# What does this ferritin surface want from a small helical binder?

Here are the two chains, each numbered sequentially from its first residue.

Target, a ferritin from Spiroplasma: MLTKEMEKDLQQYINEHLKMQFFCYNLSSAAEKLGFPGFSHYFQVQAQDEILHQRRIMNFVLDRDGHYEVKNITEEYHNVKNITELMETYQTKRAYFADLTNKLAHHAQEVVDLVTYKFYDWFIIDFYEELAEIKDIIDWIKMSDNSYYNIDDKMGAKEEPDTLAVIDPFSPHA

Starting binder, a 67-residue minibinder: DELRARTRRSAETLAEYLAKYPRDEEEIIDALAERMAKRFAPKGATPEEIAALKERIRDLLKEFLNQ

Structure prediction before any mutation:
Amino acid sequence: MLTKEMEKDLQQYINEHLKMQFFCYNLSSAAEKLGFPGFSHYFQVQAQDEILHQRRIMNFVLDRDGHYEVKNITEEYHNVKNITELMETYQTKRAYFADLTNKLAHHAQEVVDLVTYKFYDWFIIDFYEELAEIKDIIDWIKMSDNSYYNIDDKMGAKEEPDTLAVIDPFSPHA
Amino acid sequence: DELRARTRRSAETLAEYLAKYPRDEEEIIDALAERMAKRFAPKGATPEEIAALKERIRDLLKEFLNQ
């Protein structure tokens, strides 16, 4: 069963995933406005991933007889001047999220809730890949000499997640 | 080599976060290699091909973490 401390942490984590979902929708709109439909699609896919992450956390909480509430979410639209600034803003948000995830895992370890500690592992592994991907995209943009078509085309090829299999909190499936 | 370049970046992120939040390095390398192998594997890759890719990524992660 979840302690009140872990329930509060997981409540925060659900809300942070909701915030990230809305942030990704805003980045999709901004990318389209900048003329990058491939990046726009990429961020719609990232928002879908956040919905699946939320369900993974929600199921974990409910499976352990916990309770969560979806809180009011305020997420501001960021006026970015170009695709580089858009990606750097995204990188900052994902780095913050990675730090939060590690802090929550550390807290579970401190209180010797080892099941909750293990639950965070999936998200931690995911962040190593996500941050690496973001760094690559930013470097590709910086190395481009006024031609972003190939980069945008690659971003537009991002596959939508398989929504049929994501209900098990410990599933390795994305 | 795209795989090598991506694996270096993942190792850099891993090293940064291990310094802040110590964890079992071998377990994390294994889990990360498995996840990357599934993402990098060509469409239609056999389980044996994915396992071989995982081992290559695991070796690269260890190489980059020791630099």

Ferritins are best known as iron-storage proteins, but what matters here is one patch of helical surface. On the target, it runs along A95, A98, D99, N102 and K103, then along a longer stretch from Y117 to D136. K154 and a few loop residues (E159, P172, H173, A174) sit at the edges. The patch has two characters. Y128, L131, A132 and I125 offer greasy surface, while D99, D121, D126, E129, E133 and D136 make the surroundings strongly acidic.

The starting binder lays two helices on it. From helix 1, T13, L14 and Y17 pack around the target's Y128, while R6, R9 and K20 pair with acidic residues. From helix 2, I28, A31 and L32 cover I125, and R35 and R39 reach D126. The loop between the helices carries Y21, P22 and R23.

Every structure and every binding outcome below is a computed estimate, not a measurement, and only experiments could confirm any of it. Each step changes the running best, and you can guess the result before reading on.

## R23S

R23 sits in the binder's loop, where it packs on the target's Y117 and forms a salt bridge with D121. This mutation puts a short, neutral serine there.

In terms of binding the target, R23S presumably makes the binder far inferior to the running best, so R23 stays. The model no longer places the binder with any confidence, so there are no new contacts to read. A likely reason is charge: serine cannot pair with D121 as arginine does.

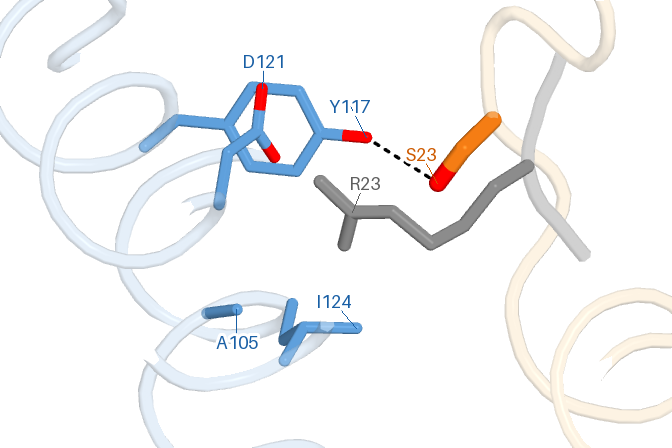
Close-up of R23S near the target's Y117, D121 and I124, with the old side chain in gray, the new one in orange and the target's residues in blue. These views use one predicted model apiece and draw its polar contacts as dashes; the text goes by what most predictions agree on, which may be fewer bonds.

## R6E and R35Y

Two arginines change together. R6, on helix 1, forms salt bridges with the target's E129 and D136 and packs on E133. R35, on helix 2, packs on I125 and D126 and pairs with D126. The first becomes a glutamate, the second a tyrosine.

Predicted binding after R6E and R35Y is much weaker, and neither mutation is kept. Again the model gives no dependable placement. R6E puts a negative charge among negative charges, which probably hurts, but the pair was tested as a unit and the blame can't be divided.

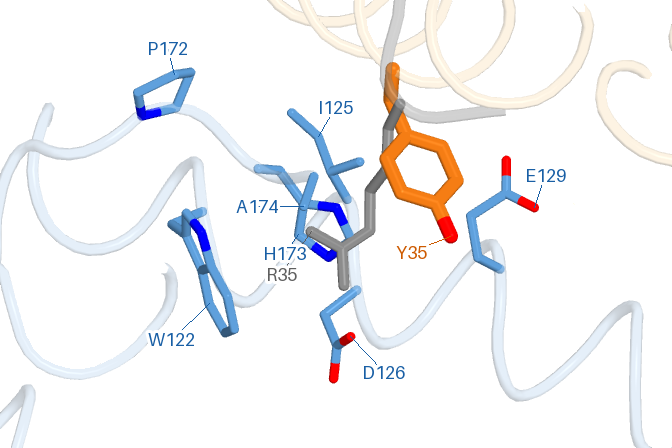
Close-up of R35Y near the target's W122, I125, D126 and E129.

## S10N

S10 is on helix 1 and hydrogen-bonds to the target's E129. Asparagine is also small and polar, only slightly longer.

Binding of the binder after S10N is predicted to be about on par with that of the running best. With no gain to show, the mutation isn't carried forward. N10 comes only lightly near Y128, E129 and A132, and the neighboring R6 loses its packing on E133. One polar, uncharged side chain replacing another may explain why so little changes.

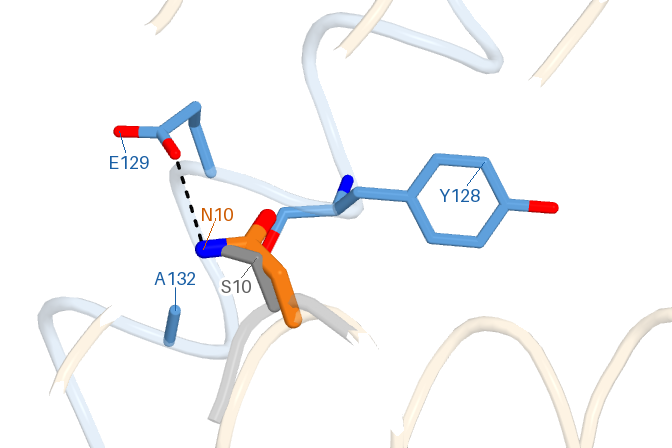
Close-up of S10N near the target's Y128, E129 and A132.

## Y17F

Y17 lies toward the end of helix 1 and packs on the target's A98, Y128 and L131. Phenylalanine keeps the ring and drops only the hydroxyl.

In terms of binding the target, Y17F presumably makes the binder far inferior to the running best, so the tyrosine remains. The model loses confidence in the pose. The hydroxyl is the only thing removed, so it seems to matter, yet the starting contacts show only packing for Y17 and don't explain how.

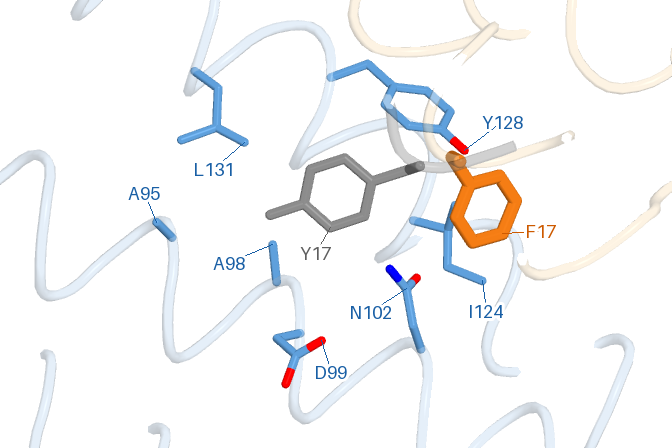
Close-up of Y17F near the target's A98, D99, N102, Y128 and L131.

## Y17I

This is the same position, with the same packing on A98, Y128 and L131 at stake. Isoleucine is greasy but has neither ring nor hydroxyl.

Predicted binding after Y17I is much weaker, and Y17 stays. No reliable pose comes out here either. Isoleucine is hydrophobic enough for this spot, so grease alone is apparently not sufficient.

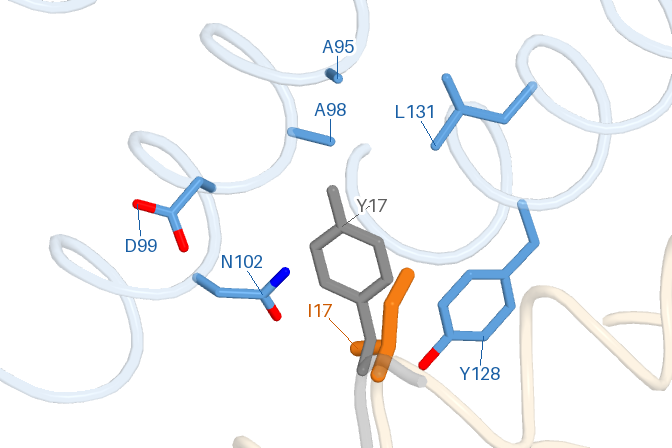
Close-up of Y17I near the target's A98, Y128 and L131.

## T13V

T13 sits one helical turn before Y17 and packs on the target's Y128 and L131. Valine has nearly the same shape, with a methyl group in place of the hydroxyl.

Binding of the binder after T13V is predicted to be better than that of the running best, so V13 is carried forward. V13 still packs on Y128 and L131, and now also on A132 and K135. Elsewhere, Y21 gains a hydrogen bond to D99 and K43 a salt bridge with E159, while Y17 loses its packing on Y128 and E27 ends up close to the like-charged D121. A more hydrophobic side chain probably suits this greasy strip better.

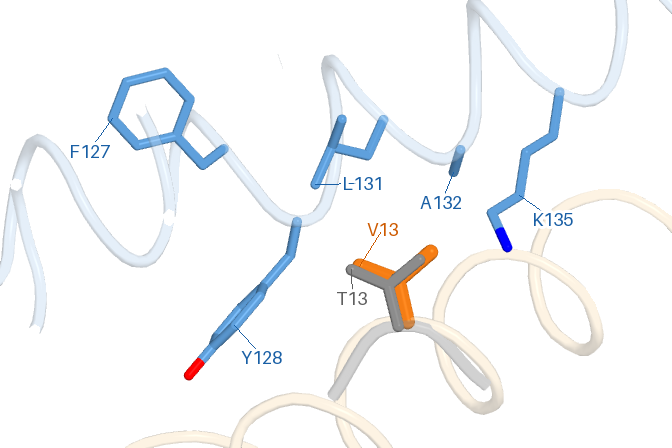
Close-up of T13V near the target's Y128, L131, A132 and K135.

## V13D and Y17L

Both mutations fall on the greasy face of helix 1. V13 packs on the target's Y128, L131, A132 and K135, and Y17 packs on A98 and L131. They become an aspartate and a leucine.

In terms of binding the target, V13D and Y17L together presumably make the binder far inferior to the running best, and both are dropped. The model can't place this variant with confidence. Putting a charge against Y128 and L131 is a plausible problem, though the two mutations aren't separated here.

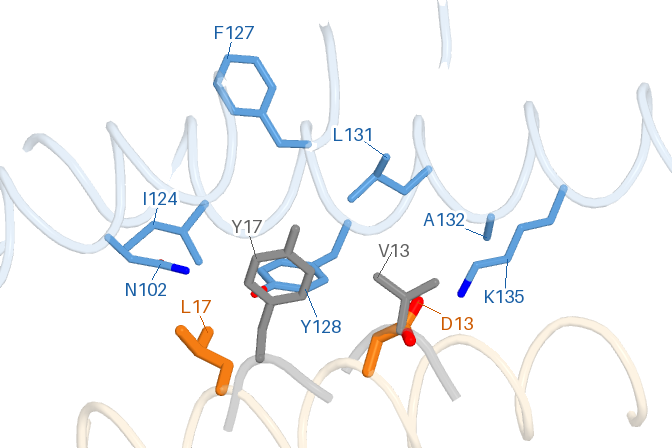
Close-up of V13D and Y17L near the target's Y128, L131, A132 and K135.

## P22V

P22 is in the loop between the helices and has no steady contact with the target. Valine is similar in size but lacks proline's rigid ring.

Predicted binding after P22V is much weaker, so P22 stays. The pose is no longer trustworthy. Since P22 wasn't holding on to the target, contacts can't account for the drop; proline's stiffness may help the loop keep its shape.

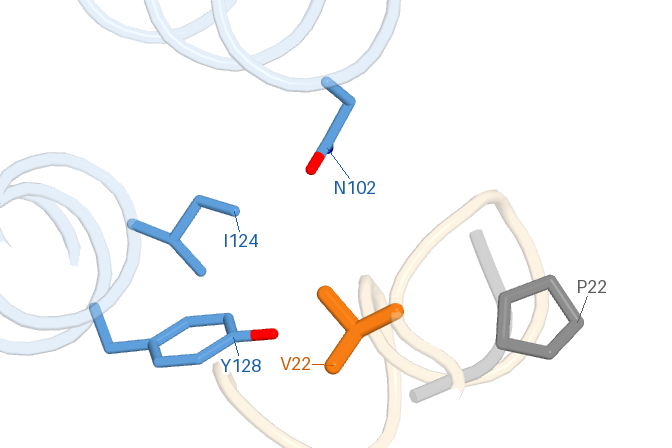
Close-up of P22V, with the target's N102, I124 and Y128 nearby.

## R9Q and M36E

R9, on helix 1, packs on the target's A132 and K135 and forms salt bridges with D136 and D139. M36, on helix 2, packs on E129. They become a glutamine and a glutamate.

Binding of the binder after R9Q and M36E is predicted to be far worse than that of the running best, and neither is kept. This time there is a pose to read. Q9 keeps its packing and hydrogen-bonds to D139, but both salt bridges are gone. E36 still packs on E129. E12 gains a salt bridge with K135, while K43 loses its own with E159. A glutamate beside the target's E129 puts like charges together, which is a reasonable suspect, but the pair doesn't isolate it.

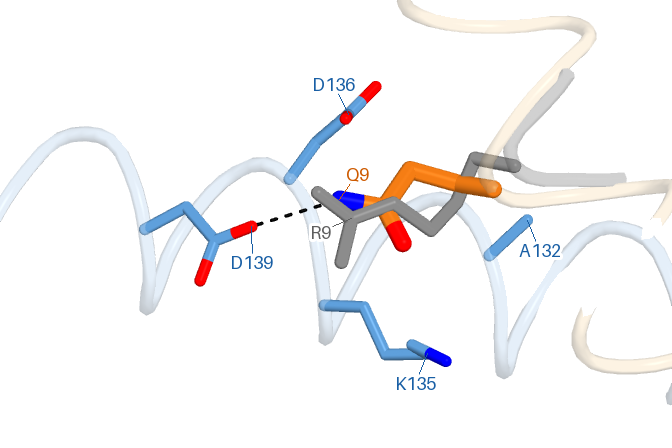
Close-up of R9Q near the target's A132, K135, D136 and D139.

## Y21S

Y21 opens the loop, where it hydrogen-bonds to the target's D99 and packs on N102. Serine keeps a hydroxyl and loses the ring.

In terms of binding the target, Y21S presumably makes the binder inferior to the running best, so Y21 remains. S21 still packs on N102, but the hydrogen bond to D99 is gone. The smaller side chain probably offers too little here.

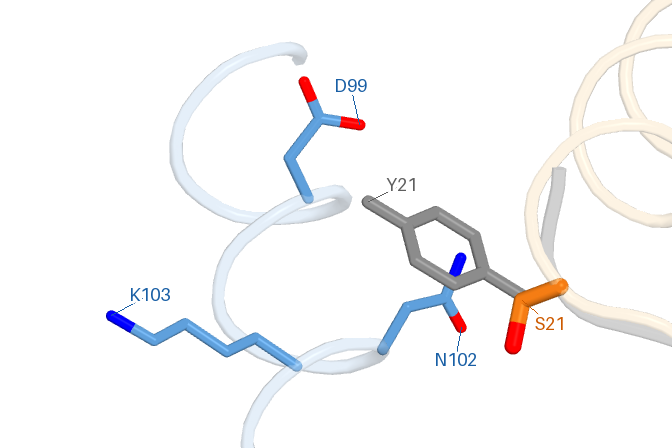
Close-up of Y21S near the target's D99, N102 and K103.

## R9S and K38L

R9 changes again, with its packing on the target's A132 and K135 and its salt bridges to D136 and D139. K38, on helix 2, has no steady contact with the target. They become a serine and a leucine.

Predicted binding after R9S and K38L is stronger, and both mutations are carried forward. S9 packs on A132 and hydrogen-bonds to D136, while L38 now packs on P172. E2 gains a salt bridge with K154 and E12 one with K135; V13 loses its packing on K135, and R23 its packing on Y117. Leucine against proline is a sensible greasy match, but the gain belongs to the pair, not to either mutation alone.

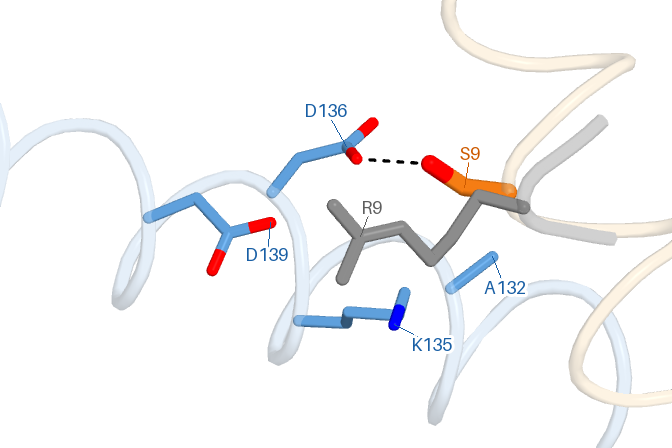
Close-up of R9S near the target's A132, K135, D136 and D139.

## Y21S and R23S

Both loop residues now change at once. Y21 hydrogen-bonds to the target's D99 and packs on D99 and N102. R23 hydrogen-bonds to Y117 and forms a salt bridge with D121.

Binding of the binder after Y21S and R23S is predicted to be far worse than that of the running best, so the loop is left alone. S21 only grazes N102 and Y128, and S23 has faint contact with Y117, D121 and I124. Several helix 1 contacts go too, including E2 with K154 and S10 with E129. Two short, neutral serines probably can't replace an aromatic ring and a positive charge.

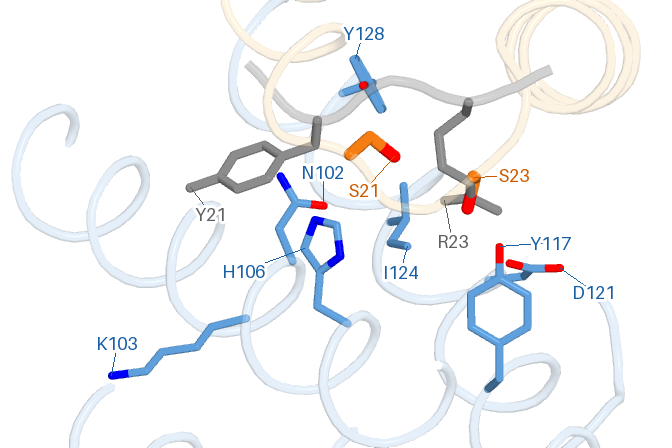
Close-up of Y21S and R23S near the target's N102, Y117, D121 and Y128.

## S10N and P22V

S10 hydrogen-bonds to the target's E129, and P22 still has no steady target contact. Both mutations have been seen before, but not together.

In terms of binding the target, S10N and P22V together presumably make the binder far inferior to the running best, and neither is kept. N10 packs on E129, and V22 touches nothing steadily. E2 loses its salt bridge with K154, and R6 its salt bridge with E129. S10N alone looked neutral and P22V alone looked costly, both on the starting binder, which points toward P22V without settling it.

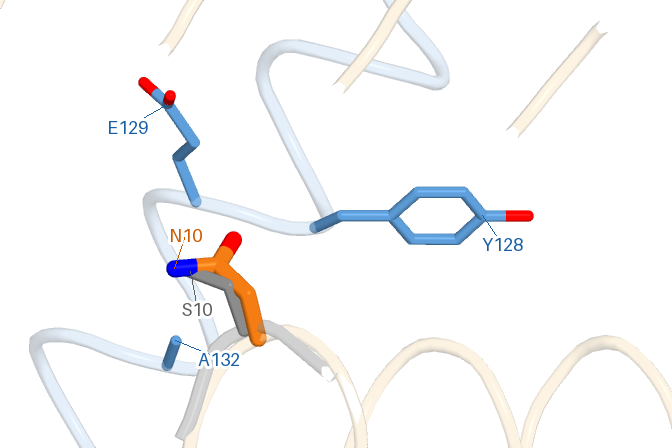
Close-up of S10N near the target's Y128, E129 and A132.

## P22V alone, on the updated running best

This is the loop proline by itself, now in a binder that carries V13, S9 and L38. P22 has no steady contact with the target here either.

Predicted binding after P22V is much weaker, and P22 stays. The model again has no confident placement. As before, target contacts don't explain the loss, and a role for proline in shaping the loop remains only an inference.

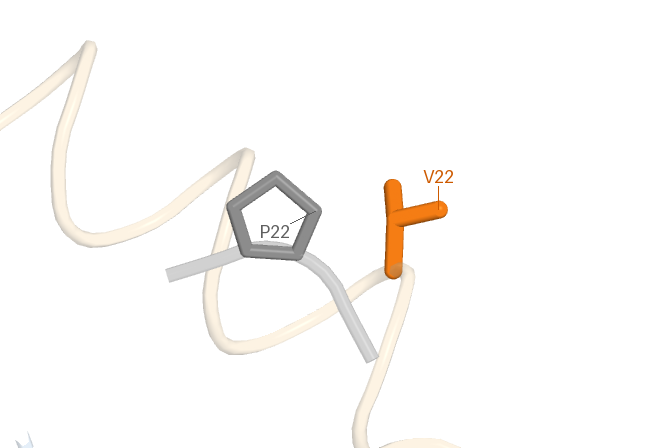
P22V laid onto the earlier design's pose, where no target residue is close enough to be drawn.

## K20N and E34I

K20, at the end of helix 1, forms a salt bridge with the target's D99. E34, on helix 2, only brushes P172. They become an asparagine and an isoleucine.

Binding of the binder after K20N and E34I is predicted to be worse than that of the running best, so both are dropped. Neither new side chain finds a steady target contact. R23 regains its packing on Y117, but R35 loses its hydrogen bond to the backbone of W122. Asparagine has no charge to offer D99, a likely part of the story, though E34I can't be ruled out.

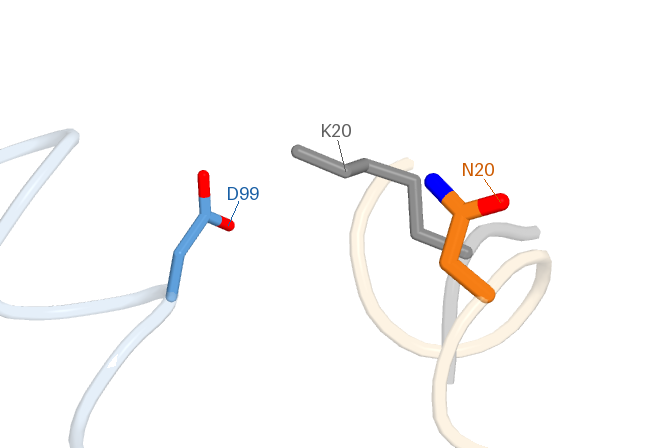
Close-up of K20N near the target's D99.

## Y17N and R35Y

Y17 packs on the target's A98, Y128 and L131. R35 packs on W122, I125 and D126, forms a salt bridge with D126 and hydrogen-bonds to the backbone of W122. They become an asparagine and a tyrosine.

In terms of binding the target, Y17N and R35Y together presumably make the binder far inferior to the running best, and neither is carried forward. The binder shifts on the surface. N17 hydrogen-bonds to N102 and Y128, and Y35 packs on I125, E129 and H173, but L32, M36 and L38 each lose packing. Tyrosine can't supply the positive charge that faced D126, which may contribute; the pair hides how much.

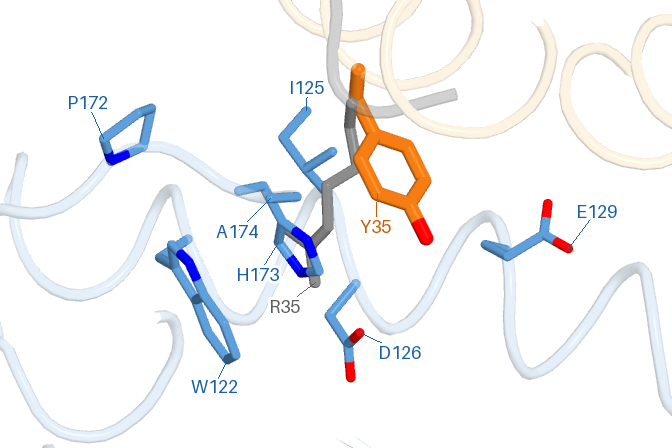
Close-up of R35Y near the target's W122, I125, D126, E129 and H173.

## Y17H and R35K

The same two positions change, with the same contacts at stake. Histidine keeps a ring, though a smaller and more polar one, and lysine keeps the positive charge.

Predicted binding after Y17H and R35K is much weaker, so Y17 and R35 stay. H17 hydrogen-bonds to Y128 and packs on it, but no longer reaches A98 or L131. K35 keeps the salt bridge with D126 and loses W122. The charge at 35 survives, so charge alone evidently doesn't rescue this pair, and the share of each mutation is unknown.

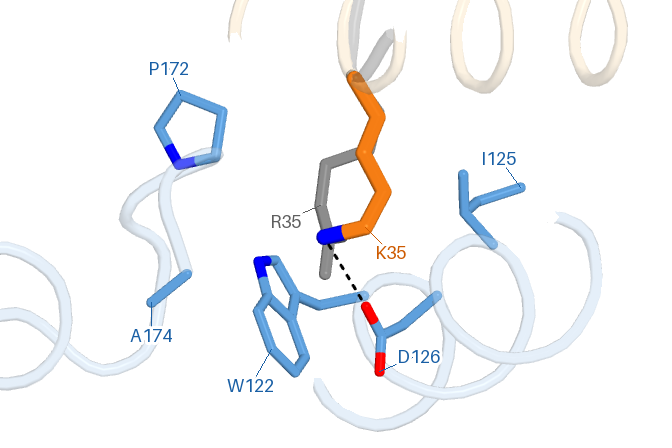
Close-up of R35K near the target's W122, I125 and D126.

## V13A and Y21D

V13 packs on the target's Y128, L131 and A132. Y21 hydrogen-bonds to D99 and packs on D99 and N102. They become an alanine and an aspartate.

Binding of the binder after V13A and Y21D is predicted to be far worse than that of the running best, and both are dropped. No confident pose remains. An aspartate facing D99 would set two negative charges against each other, a likely liability, although the smaller alanine could also contribute.

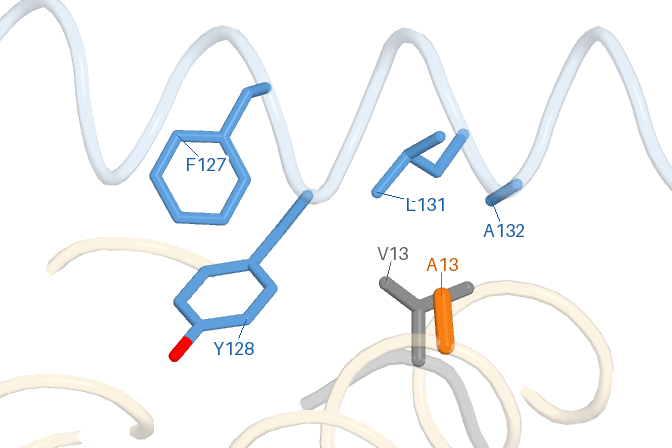
Close-up of V13A near the target's Y128, L131 and A132.

## Where the running best ends up

The overall best is the binder from the R9S and K38L step, which differs from the start by T13V, R9S and K38L. Its predicted binding is far stronger than the starting binder's, and its modelled interface is confident.

Final binder: DELRARTRSSAEVLAEYLAKYPRDEEEIIDALAERMALRFAPKGATPEEIAALKERIRDLLKEFLNQ

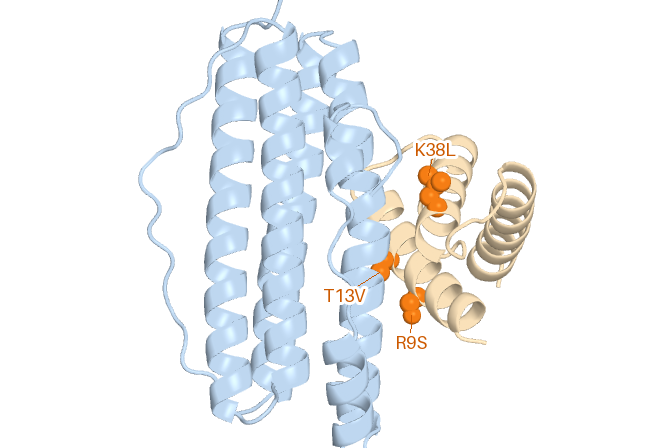
The whole final complex, with the target in pale blue, the binder in pale orange and the side chains that differ from the start as orange spheres.

## What this target wants from a binder

The predictions favor a greasy center on helix 1. Position 13 does best with a compact hydrophobic side chain against Y128, L131 and A132: valine beats threonine in a clean comparison, while aspartate and alanine appear only in losing pairs. Position 17 wants tyrosine. Phenylalanine and isoleucine each fail alone, and leucine, asparagine and histidine fail in company, so ring and hydroxyl both seem to count.

Around that center, the acidic target favors positive charge in particular places. R23, opposite D121, has the clearest support, since R23S alone is predicted to be very costly. R6, K20 and R35 make similar pairings, but their mutations always came with others, so their individual weight is less certain. Nor is every arginine essential: serine at position 9 is part of a winning pair, whereas glutamine there sits in a losing one alongside M36E.

In the loop, keep Y21 for D99 and N102, and keep P22 even though it touches nothing steadily. Position 10 tolerates serine or asparagine. At the edge, a leucine at position 38 can reach P172, though its own benefit was never isolated.

What to avoid, as far as these predictions go, is negative charge facing the acidic patch, polar or charged replacements in the greasy center, and changes to the loop proline made only because it looks idle.